# Reading a nanobody interface, one mutation at a time

The target in this talk was a MADF domain-containing protein from Cucujiformia, a large group of beetles. The sequence shown may be only one domain of it.

Target sequence: MEWNDEQVLVLIDLFRERRHLWDSSDPNYKLKNKRHDSLMEIAVSFGIERLEIERKWKNLTSHFWREKKKENETKTTGSGADEPYTSKWFAYQPMMFLGDKNEPRNTQDSGQRKQEVSL

The binder was a nanobody, a single antibody domain that usually grips through three loops, CDR1 to CDR3. Numbering runs sequentially along each chain, not by an antibody scheme.

Starting binder sequence: QVQLVESGGGLVQAGGSLRLSCAASGNIYEPLMWGWYRQTPGSQRELVATIVLRRDDDAGNTNYVDSVKGRFTISGDNAKNTVYLQMSSLKPEDTAVYYCNLIAKDSESGRTTAYWGQGTQVTVSS

In silico complex, binder last:
Amino acid sequence: MEWNDEQVLVLIDLFRERRHLWDSSDPNYKLKNKRHDSLMEIAVSFGIERLEIERKWKNLTSHFWREKKKENETKTTGSGADEPYTSKWFAYQPMMFLGDKNEPRNTQDSGQRKQEVSL
Amino acid sequence: QVQLVESGGGLVQAGGSLRLSCAASGNIYEPLMWGWYRQTPGSQRELVATIVLRRDDDAGNTNYVDSVKGRFTISGDNAKNTVYLQMSSLKPEDTAVYYCNLIAKDSESGRTTAYWGQGTQVTVSS
Repeated sequence: MEWNDEQVLVLIDLFRERRHLWDSSDPNYKLKNKRHDSLMEIAVSFGIERLEIERKWKNLTSHFWREKKKENETKTTGSGADEPYTSKWFAYQPMMFLGDKNEPRNTQDSGQRKQEVSL
Repeated sequence: QVQLVESGGGLVQAGGSLRLSCAASGNIYEPLMWGWYRQTPGSQRELVATIVLRRDDDAGNTNYVDSVKGRFTISGDNAKNTVYLQMSSLKPEDTAVYYCNLIAKDSESGRTTAYWGQGTQVTVSS
């Protein structure tokens, strides 16, 4: 399947709503059957194979964490970088839920997939 | 209950045109993406075209499988909960059952869900 940016944004929405697919603190995160069923639901939605959905998501998350790492290195080091890195990737902000910290109200550009933000 | 109903299929000679329509009934909270898929016996359902319609007057963001580019046009009207497929320069290999698809947020659950029509036959004779 060829992916355009809008299809990628829809895919991200489908994953965001299925927290057990990306949040290691979710009670269902390690449950293989729950994960399989959710991935199949997404795959049916796009009319493609589950393995293709998994591959696409893996590529998106890898790209997100590379962008997040670049951003964090210019913000948190105190190195005085001449220009802070700001991602220009269209999916960076939509995927920020992977990087949320404990913020009371809004998603922040920081993070780890491992922790759900508790408000 | 959301239901999708396709129409506009039929028999057409090669080089001809057809316009497929798909209308959704029921409570759809937020349509995200419409699609047309096709299937021949013994094969998996194949993506034909998708459209993401924004709230504004923007033209939809479209995608097509290579074999239909320049011949098929997907369009939609979220206010009417309807998607269309204008098929031109039809070829015998376009013969299939065509299914419409909607990915939307369901009004009762708030979950993002896919809805499928029952399909309409398109037959292109040489």

Both the structures and the verdicts drawn from them were computed; nothing here was measured.

In the starting model, the nanobody sat across target helices rich in acidic residues, with greasy patches between them. In CDR3, the binder's Ile103 packed on the target's Val10 and Ser45, Arg111 formed a salt bridge with Glu41, and Lys105 formed one with Glu17. In CDR2, Arg54 paired with the target's Glu6. In CDR1, Met33 lay against Gln7 and Phe46. The framework helped too: Tyr37 hydrogen-bonded to the backbone of Phe46.

Each variant below was built on the best design so far, which I'll call the incumbent.

## 1. Isoleucine 103 to proline, threonine 112 to glutamate

Versus the incumbent, isoleucine 103 to proline with threonine 112 to glutamate was predicted to bind worse, so neither mutation was kept. Both residues are in CDR3. Ile103 had packed on the target's Val10 and Ser45. Thr112 had packed on Leu14 and hydrogen-bonded to Glu17 through both side chain and backbone. The variant's own pose was too uncertain to read. One likely problem was glutamate's negative charge arriving beside the target's Glu17, though the pair can't be separated.

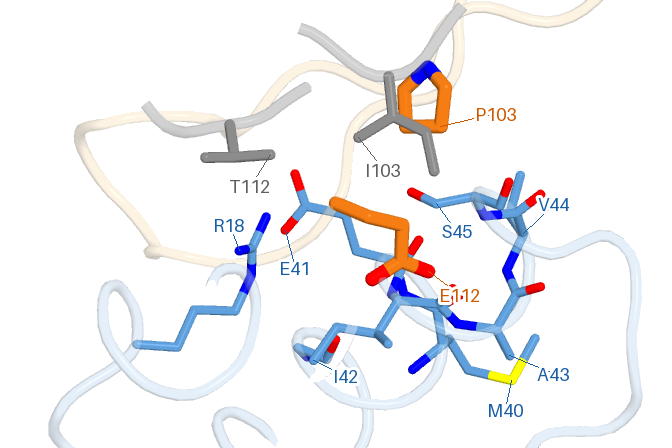
Threonine 112 to glutamate and isoleucine 103 to proline, laid onto the earlier design's pose, with the old side chains gray, the new ones orange and target residues including Glu41 and Ser45 blue. Here and below, any dashes link polar atoms that lie close in one sampled model; only those that persist from model to model count as bonds in the text.

## 2. Isoleucine 103 to aspartate, arginine 111 to asparagine

Next entry: isoleucine 103 to aspartate plus arginine 111 to asparagine. Predicted verdict: an impaired binder, and the incumbent stayed. Ile103 had its greasy contacts with Val10 and Ser45, while Arg111, also in CDR3, had its salt bridge with the target's Glu41. No trustworthy pose showed what replaced them. Aspartate probably suited a greasy contact poorly, and asparagine has no charge to offer Glu41. Which loss mattered more is unknown.

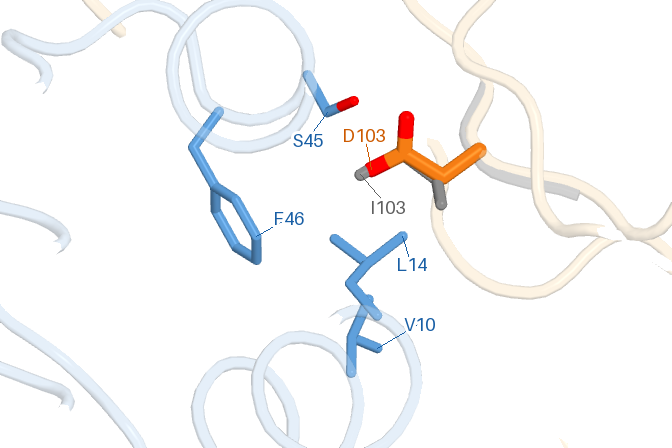
Isoleucine 103 to aspartate, laid onto the earlier design's pose, near the target's Val10, Leu14, Ser45 and Phe46.

## 3. Methionine 33 to valine

The methionine 33 to valine variant was built from the incumbent, and toward the target it was predicted to be the weaker binder. It was dropped. This CDR1 methionine had packed on the target's Gln7 and Phe46. The new contacts couldn't be modelled reliably, but valine is shorter and probably covered less of that surface.

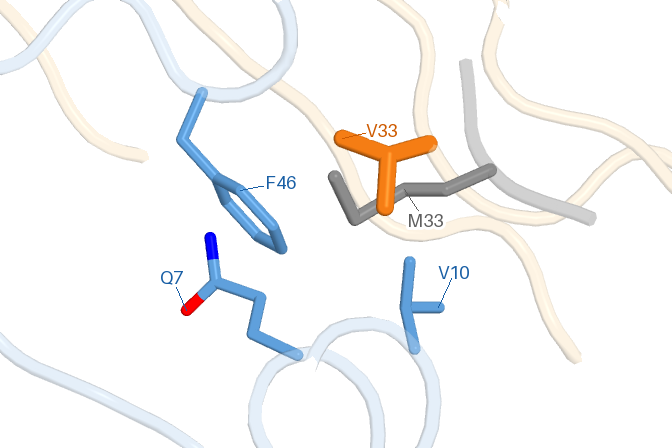
Methionine 33 to valine, with the target's Gln7, Val10 and Phe46.

## 4. Asparagine 101 to glycine, isoleucine 103 to leucine

For the variant carrying asparagine 101 to glycine and isoleucine 103 to leucine, we'd expect binding about on par with the incumbent's. The incumbent was retained. Asn101, in CDR3, had only grazed the target's Ser45, while Ile103 packed on Val10 and Ser45. The new pose was unclear. Leucine is as greasy as isoleucine and much the same size, which may be why little changed, although two opposing effects could also have cancelled.

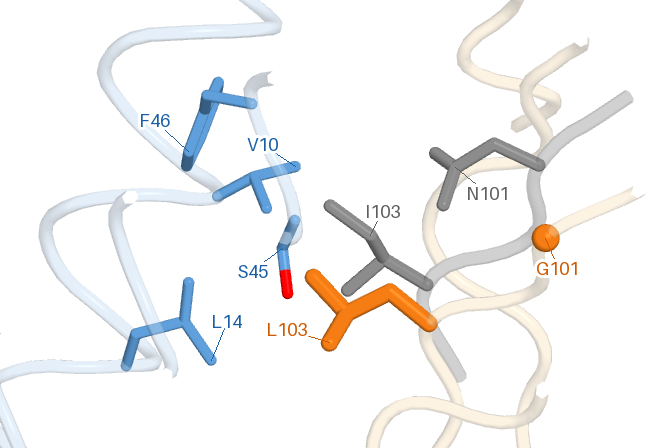
Isoleucine 103 to leucine and asparagine 101 to glycine, near the target's Val10, Leu14, Ser45 and Phe46.

## 5. Valine 52 to isoleucine

Valine 52 to isoleucine likely made the binder neither tighter nor looser than the incumbent, which stayed in place. Val52 sits in CDR2 and had packed on the target's Glu6. The variant's contacts were not resolved with confidence. Isoleucine is only slightly larger and just as greasy, so it probably filled much the same role.

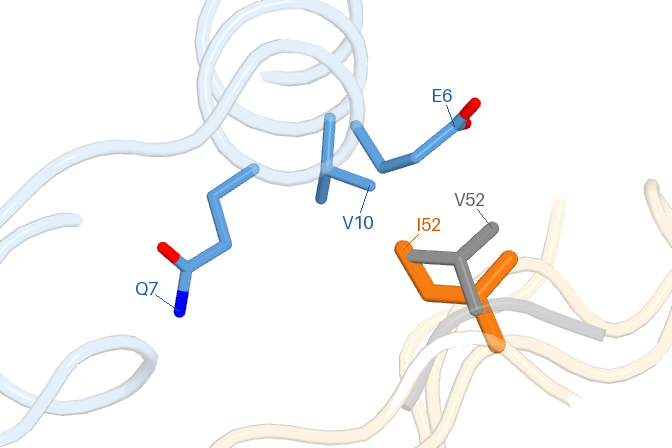
Valine 52 to isoleucine, with the target's Glu6, Gln7 and Val10.

## 6. Leucine 32 to valine, asparagine 101 to serine

Introducing leucine 32 to valine together with asparagine 101 to serine was predicted to raise binding to the target. Both mutations were carried forward. The contacts don't explain it. In CDR1, Leu32 had brushed the target's Val10 and Asp13, and Val32 brushed only Val10. Asn101 had grazed Ser45, and Ser101 held no lasting contact. Even the framework salt bridge from Lys69 to the target's Glu2 disappeared. At this point, neither mutation could claim the credit.

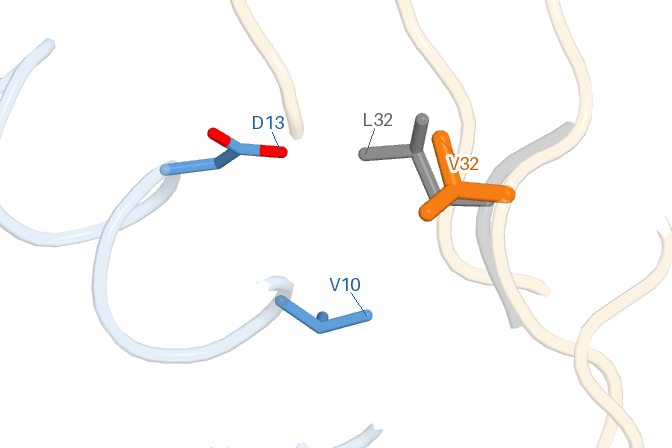
Leucine 32 to valine, with the target's Val10 and Asp13.

## 7. Threonine 113 to leucine

Versus the new incumbent, threonine 113 to leucine was predicted to bind better, and it was kept. In CDR3, Thr113 had touched the target's Glu41 only lightly. Leu113 made light contact with both Glu41 and Ser45, and the backbone of neighboring Ala114 gained a hydrogen bond to Ser45. The larger, greasier side chain probably helped by covering a little more of the target.

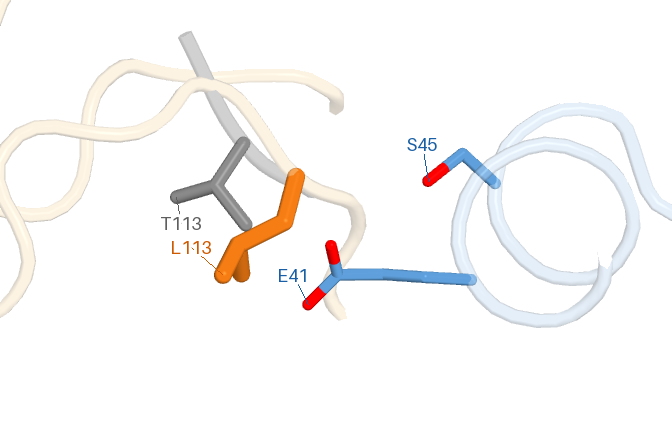
Threonine 113 to leucine, beside the target's Glu41 and Ser45.

## 8. Methionine 33 to aspartate, valine 52 to arginine

Next entry: methionine 33 to aspartate with valine 52 to arginine. Predicted verdict: a badly impaired binder, so both were discarded. Met33 had been packing on the target's Phe46, and Val52 on Glu6. No dependable pose showed the replacements. Arginine might have been expected to like Glu6, but aspartate put a charge where a greasy side chain had met an aromatic ring, a likely cost. The pair leaves the blame unassigned.

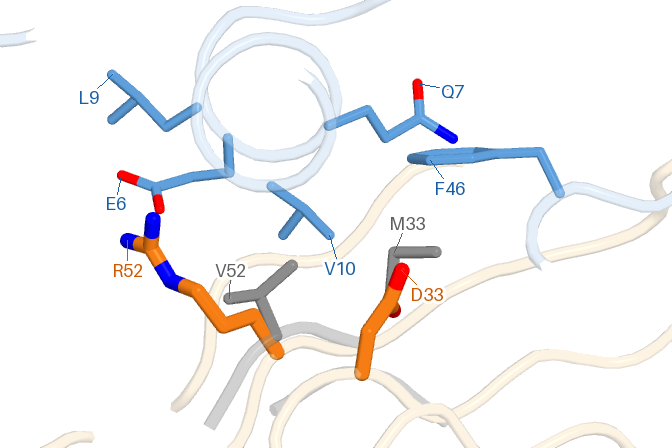
Methionine 33 to aspartate and valine 52 to arginine, laid onto the earlier design's pose, near target residues including Glu6 and Phe46.

## 9. Arginine 54 to lysine, alanine 114 to serine

The variant with arginine 54 to lysine and alanine 114 to serine was built from the incumbent, and toward the target it was predicted to be much the weaker binder. Neither mutation survived. Arg54 had formed salt bridges with the target's Glu6 and Asp13; Lys54, despite its positive charge, held nothing steadily. Ser114 still packed on the target's Ser45, but its hydrogen bond there no longer came from the backbone. Losing the salt bridges probably hurt, though serine's share is unknown.

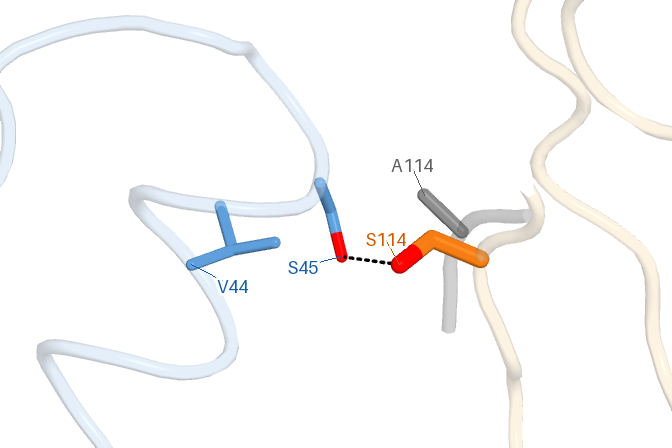
Alanine 114 to serine, with the target's Val44 and Ser45.

## 10. Proline 31 to isoleucine

For the proline 31 to isoleucine variant, we'd expect binding to be weaker than the incumbent's, and proline was retained. This CDR1 position touched no target residue steadily before or after. The one recorded change lay elsewhere: Ala114 lost its backbone hydrogen bond to the target's Ser45. That loss fits the result, but the contacts don't show how position 31 caused it.

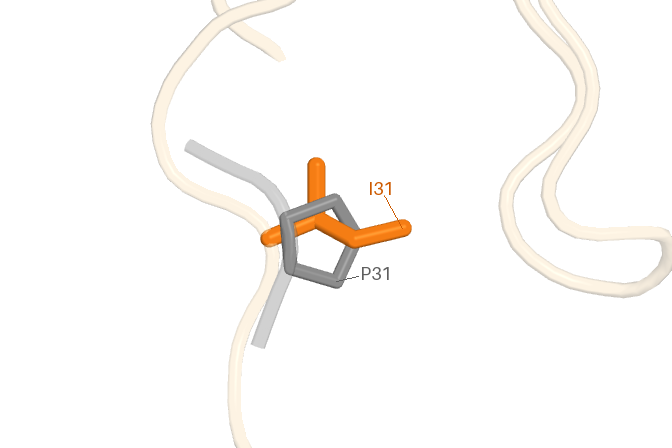
Proline 31 to isoleucine, with no target residue close enough to be drawn.

## 11. Serine 101 to asparagine

Serine 101 to asparagine likely made the binder much looser than the incumbent, so serine stayed. This mutation restored the original CDR3 residue. Asn101 regained a light touch on the target's Ser45, yet other contacts vanished: Gln44's hydrogen bond to Glu49, Asn63's packing on Asn4, and Ala114's backbone hydrogen bond to Ser45. Because the change was made alone, it suggests that serine itself mattered here, perhaps because it is smaller.

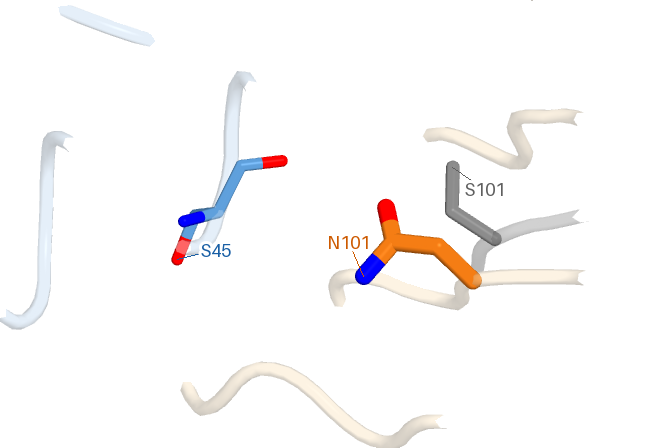
Serine 101 to asparagine, beside the target's Ser45.

## 12. Alanine 114 to glycine

Introducing alanine 114 to glycine was predicted to raise binding to the target, and glycine was carried forward. Ala114, in CDR3, had packed on the target's Ser45 and hydrogen-bonded to it through its backbone. Gly114 gave up the packing but kept the hydrogen bond. Elsewhere, Ile103 began packing on Phe46 while Tyr37 stopped doing so. The smallest residue may simply have suited this close spot best.

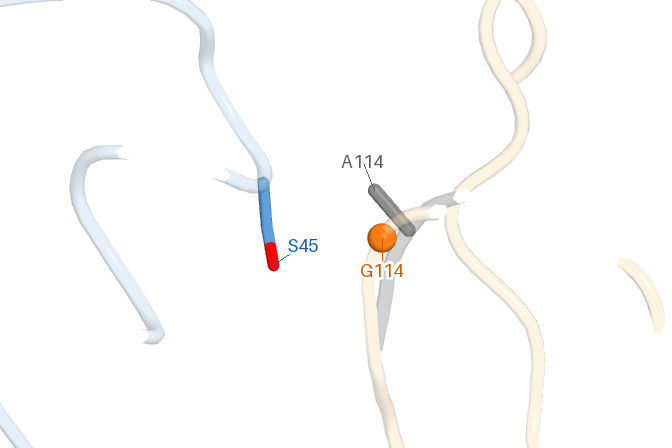
Alanine 114 to glycine, beside the target's Ser45.

## 13. Arginine 54 to leucine, lysine 105 to arginine

Versus the incumbent, arginine 54 to leucine with lysine 105 to arginine was predicted to bind worse, and both were rejected. Leu54 lost the CDR2 salt bridge with the target's Glu6 and found no steady contact. In CDR3, Lys105 had been idle in the incumbent, whereas Arg105 formed a salt bridge with Glu17. That gain apparently didn't make up for leucine's missing charge.

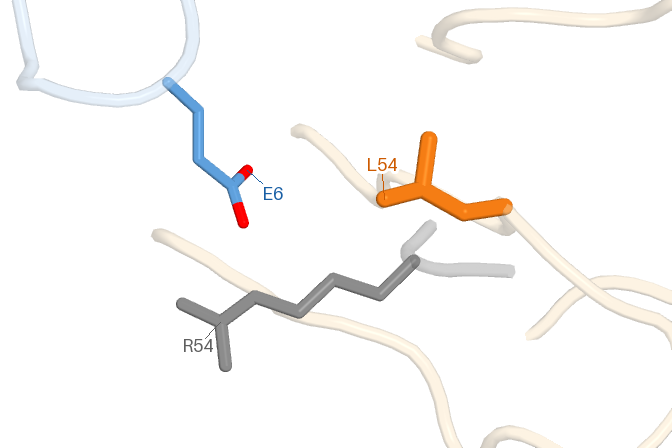
Arginine 54 to leucine, near the target's Glu6.

## 14. Isoleucine 103 to aspartate, arginine 111 to asparagine

Next entry: isoleucine 103 to aspartate and arginine 111 to asparagine, a pair we had met before, now on a different incumbent. Predicted verdict: a severely impaired binder, and it went no further. Ile103 now packed on the target's Val10, Ser45 and Phe46, while Arg111 still paired with Glu41, close to the like-charged Arg18. The new pose was again unreliable. Swapping a greasy residue for a charged one and removing a positive charge probably both cost something, in unknown proportion.

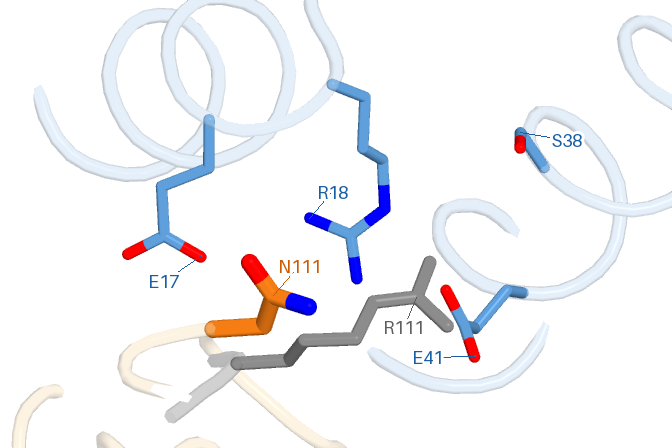
Arginine 111 to asparagine, laid onto the earlier design's pose, near the target's Glu17, Arg18, Ser38 and Glu41.

## 15. Valine 32 to leucine, glutamate 108 to glycine

The variant with valine 32 to leucine and glutamate 108 to glycine was built from the incumbent, and toward the target it was predicted to be neither clearly stronger nor weaker. The incumbent stood. Val32 had packed on the target's Val10; Leu32 only brushed Val10 and Asp13, while Ile103 gained packing on Leu14. Position 108, in CDR3, had no steady contact either way. The greasy contacts seem to have shifted rather than vanished.

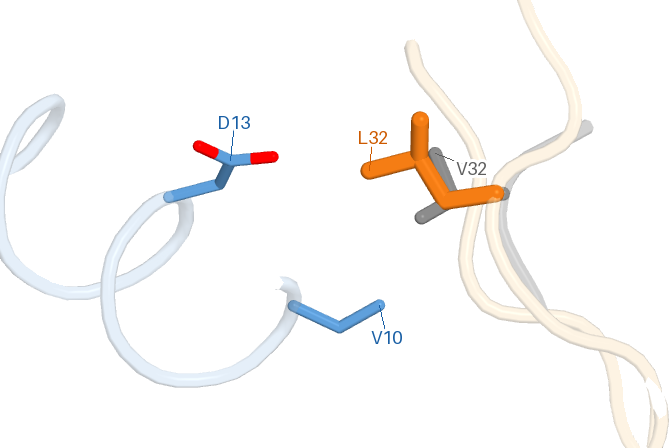
Valine 32 to leucine, with the target's Val10 and Asp13.

## 16. Valine 32 to leucine

For the valine 32 to leucine variant, now without the glycine, we'd expect binding about on par with the incumbent's, which was kept. The contacts changed just as before: lighter touches at position 32, and new packing of Ile103 on the target's Leu14. Valine and leucine are both greasy, and this spot apparently accepted either.

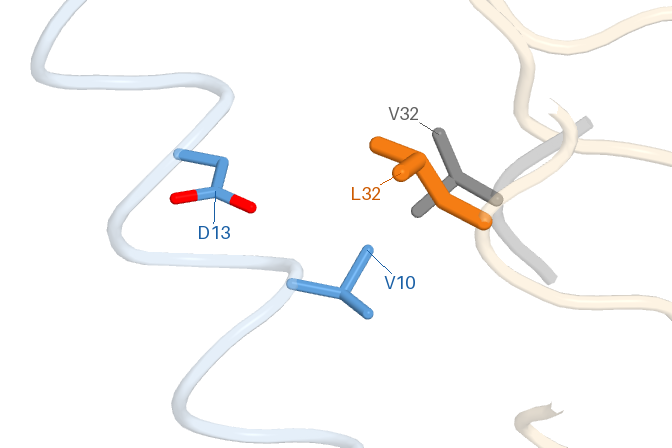
Valine 32 to leucine as a single mutation, with the target's Val10 and Asp13.

## 17. Leucine 113 to valine

Leucine 113 to valine likely made the binder neither tighter nor looser than the incumbent, and leucine remained. Both side chains packed on the target's Glu41. Around them, Tyr37 gained packing on Phe46 and Arg111 on Arg18, while Asn63 lost its hydrogen bond to the backbone of Glu2. Valine is smaller but still greasy, which may have been enough.

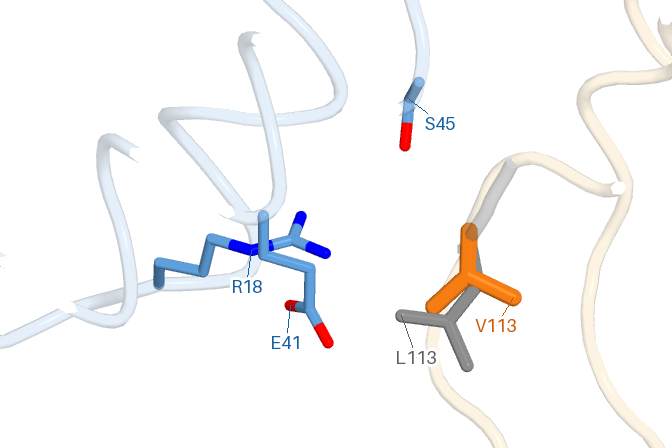
Leucine 113 to valine, near the target's Arg18, Glu41 and Ser45.

## 18. Aspartate 57 to alanine, aspartate 58 to serine

Introducing aspartate 57 to alanine and aspartate 58 to serine was predicted to leave binding about intact, and the incumbent was kept. Neither CDR2 aspartate had touched the target steadily; Ala57 merely grazed Glu6. Nearby, Arg54 exchanged its salt bridge with Glu6 for one with Asp13. Since both partners are acidic, the arginine probably lost little by switching.

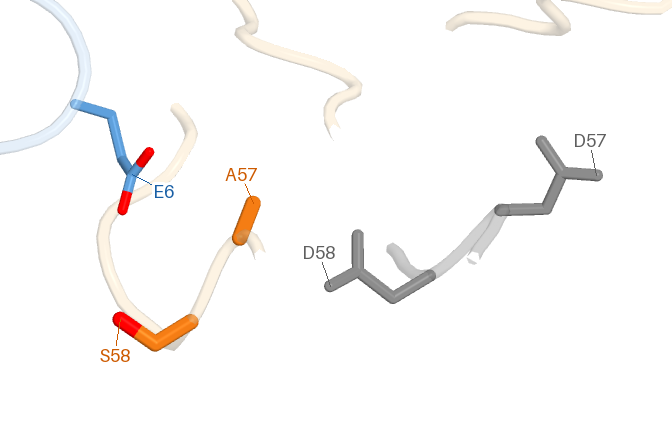
Aspartate 57 to alanine and aspartate 58 to serine, with the old binder laid onto the new pose, near the target's Glu6.

## The final design

The overall best was the variant with glycine at 114, which also carried valine 32, serine 101 and leucine 113. It was predicted to bind far better than the starting design, with moderate confidence in its modelled interface.

Final binder sequence: QVQLVESGGGLVQAGGSLRLSCAASGNIYEPVMWGWYRQTPGSQRELVATIVLRRDDDAGNTNYVDSVKGRFTISGDNAKNTVYLQMSSLKPEDTAVYYCSLIAKDSESGRTLGYWGQGTQVTVSS

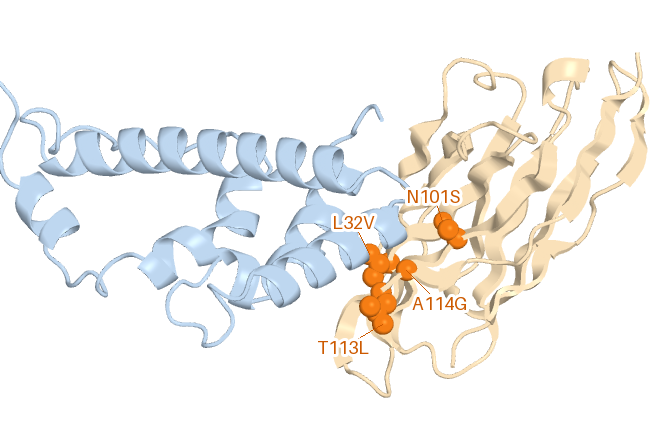
The whole final complex, with the target pale blue, the binder pale orange and the side chains that differ from the start as orange spheres.

## What this target wants from a binder

The predictions favored a greasy center with positive charge around it. Position 103 wanted an aliphatic side chain against the target's Val10, Ser45 and Phe46. Leucine seemed tolerated, while proline and aspartate appeared only in losing pairs. Position 33 favored methionine: valine alone was worse, and aspartate fell in a poor pair. Valine or isoleucine served at 52, and valine or leucine at 32.

For the acidic helices, arginine looked best at 54, facing Glu6 or Asp13, and at 111, facing Glu41. Every replacement tried there lost, but always alongside a second mutation. Glutamate at 112, near Glu17, carries the same caveat.

Where CDR3 ran close to the target, details counted. Leucine improved on threonine at 113, and valine matched it. Glycine improved on alanine at 114, serine was much better than asparagine at 101, and proline was worth keeping at 31 despite touching nothing. Positions 57, 58 and 108 looked forgiving.

So the predictions favor keeping the greasy center free of charge, keeping arginines opposite the acids, and keeping CDR3 small where it runs close to Ser45.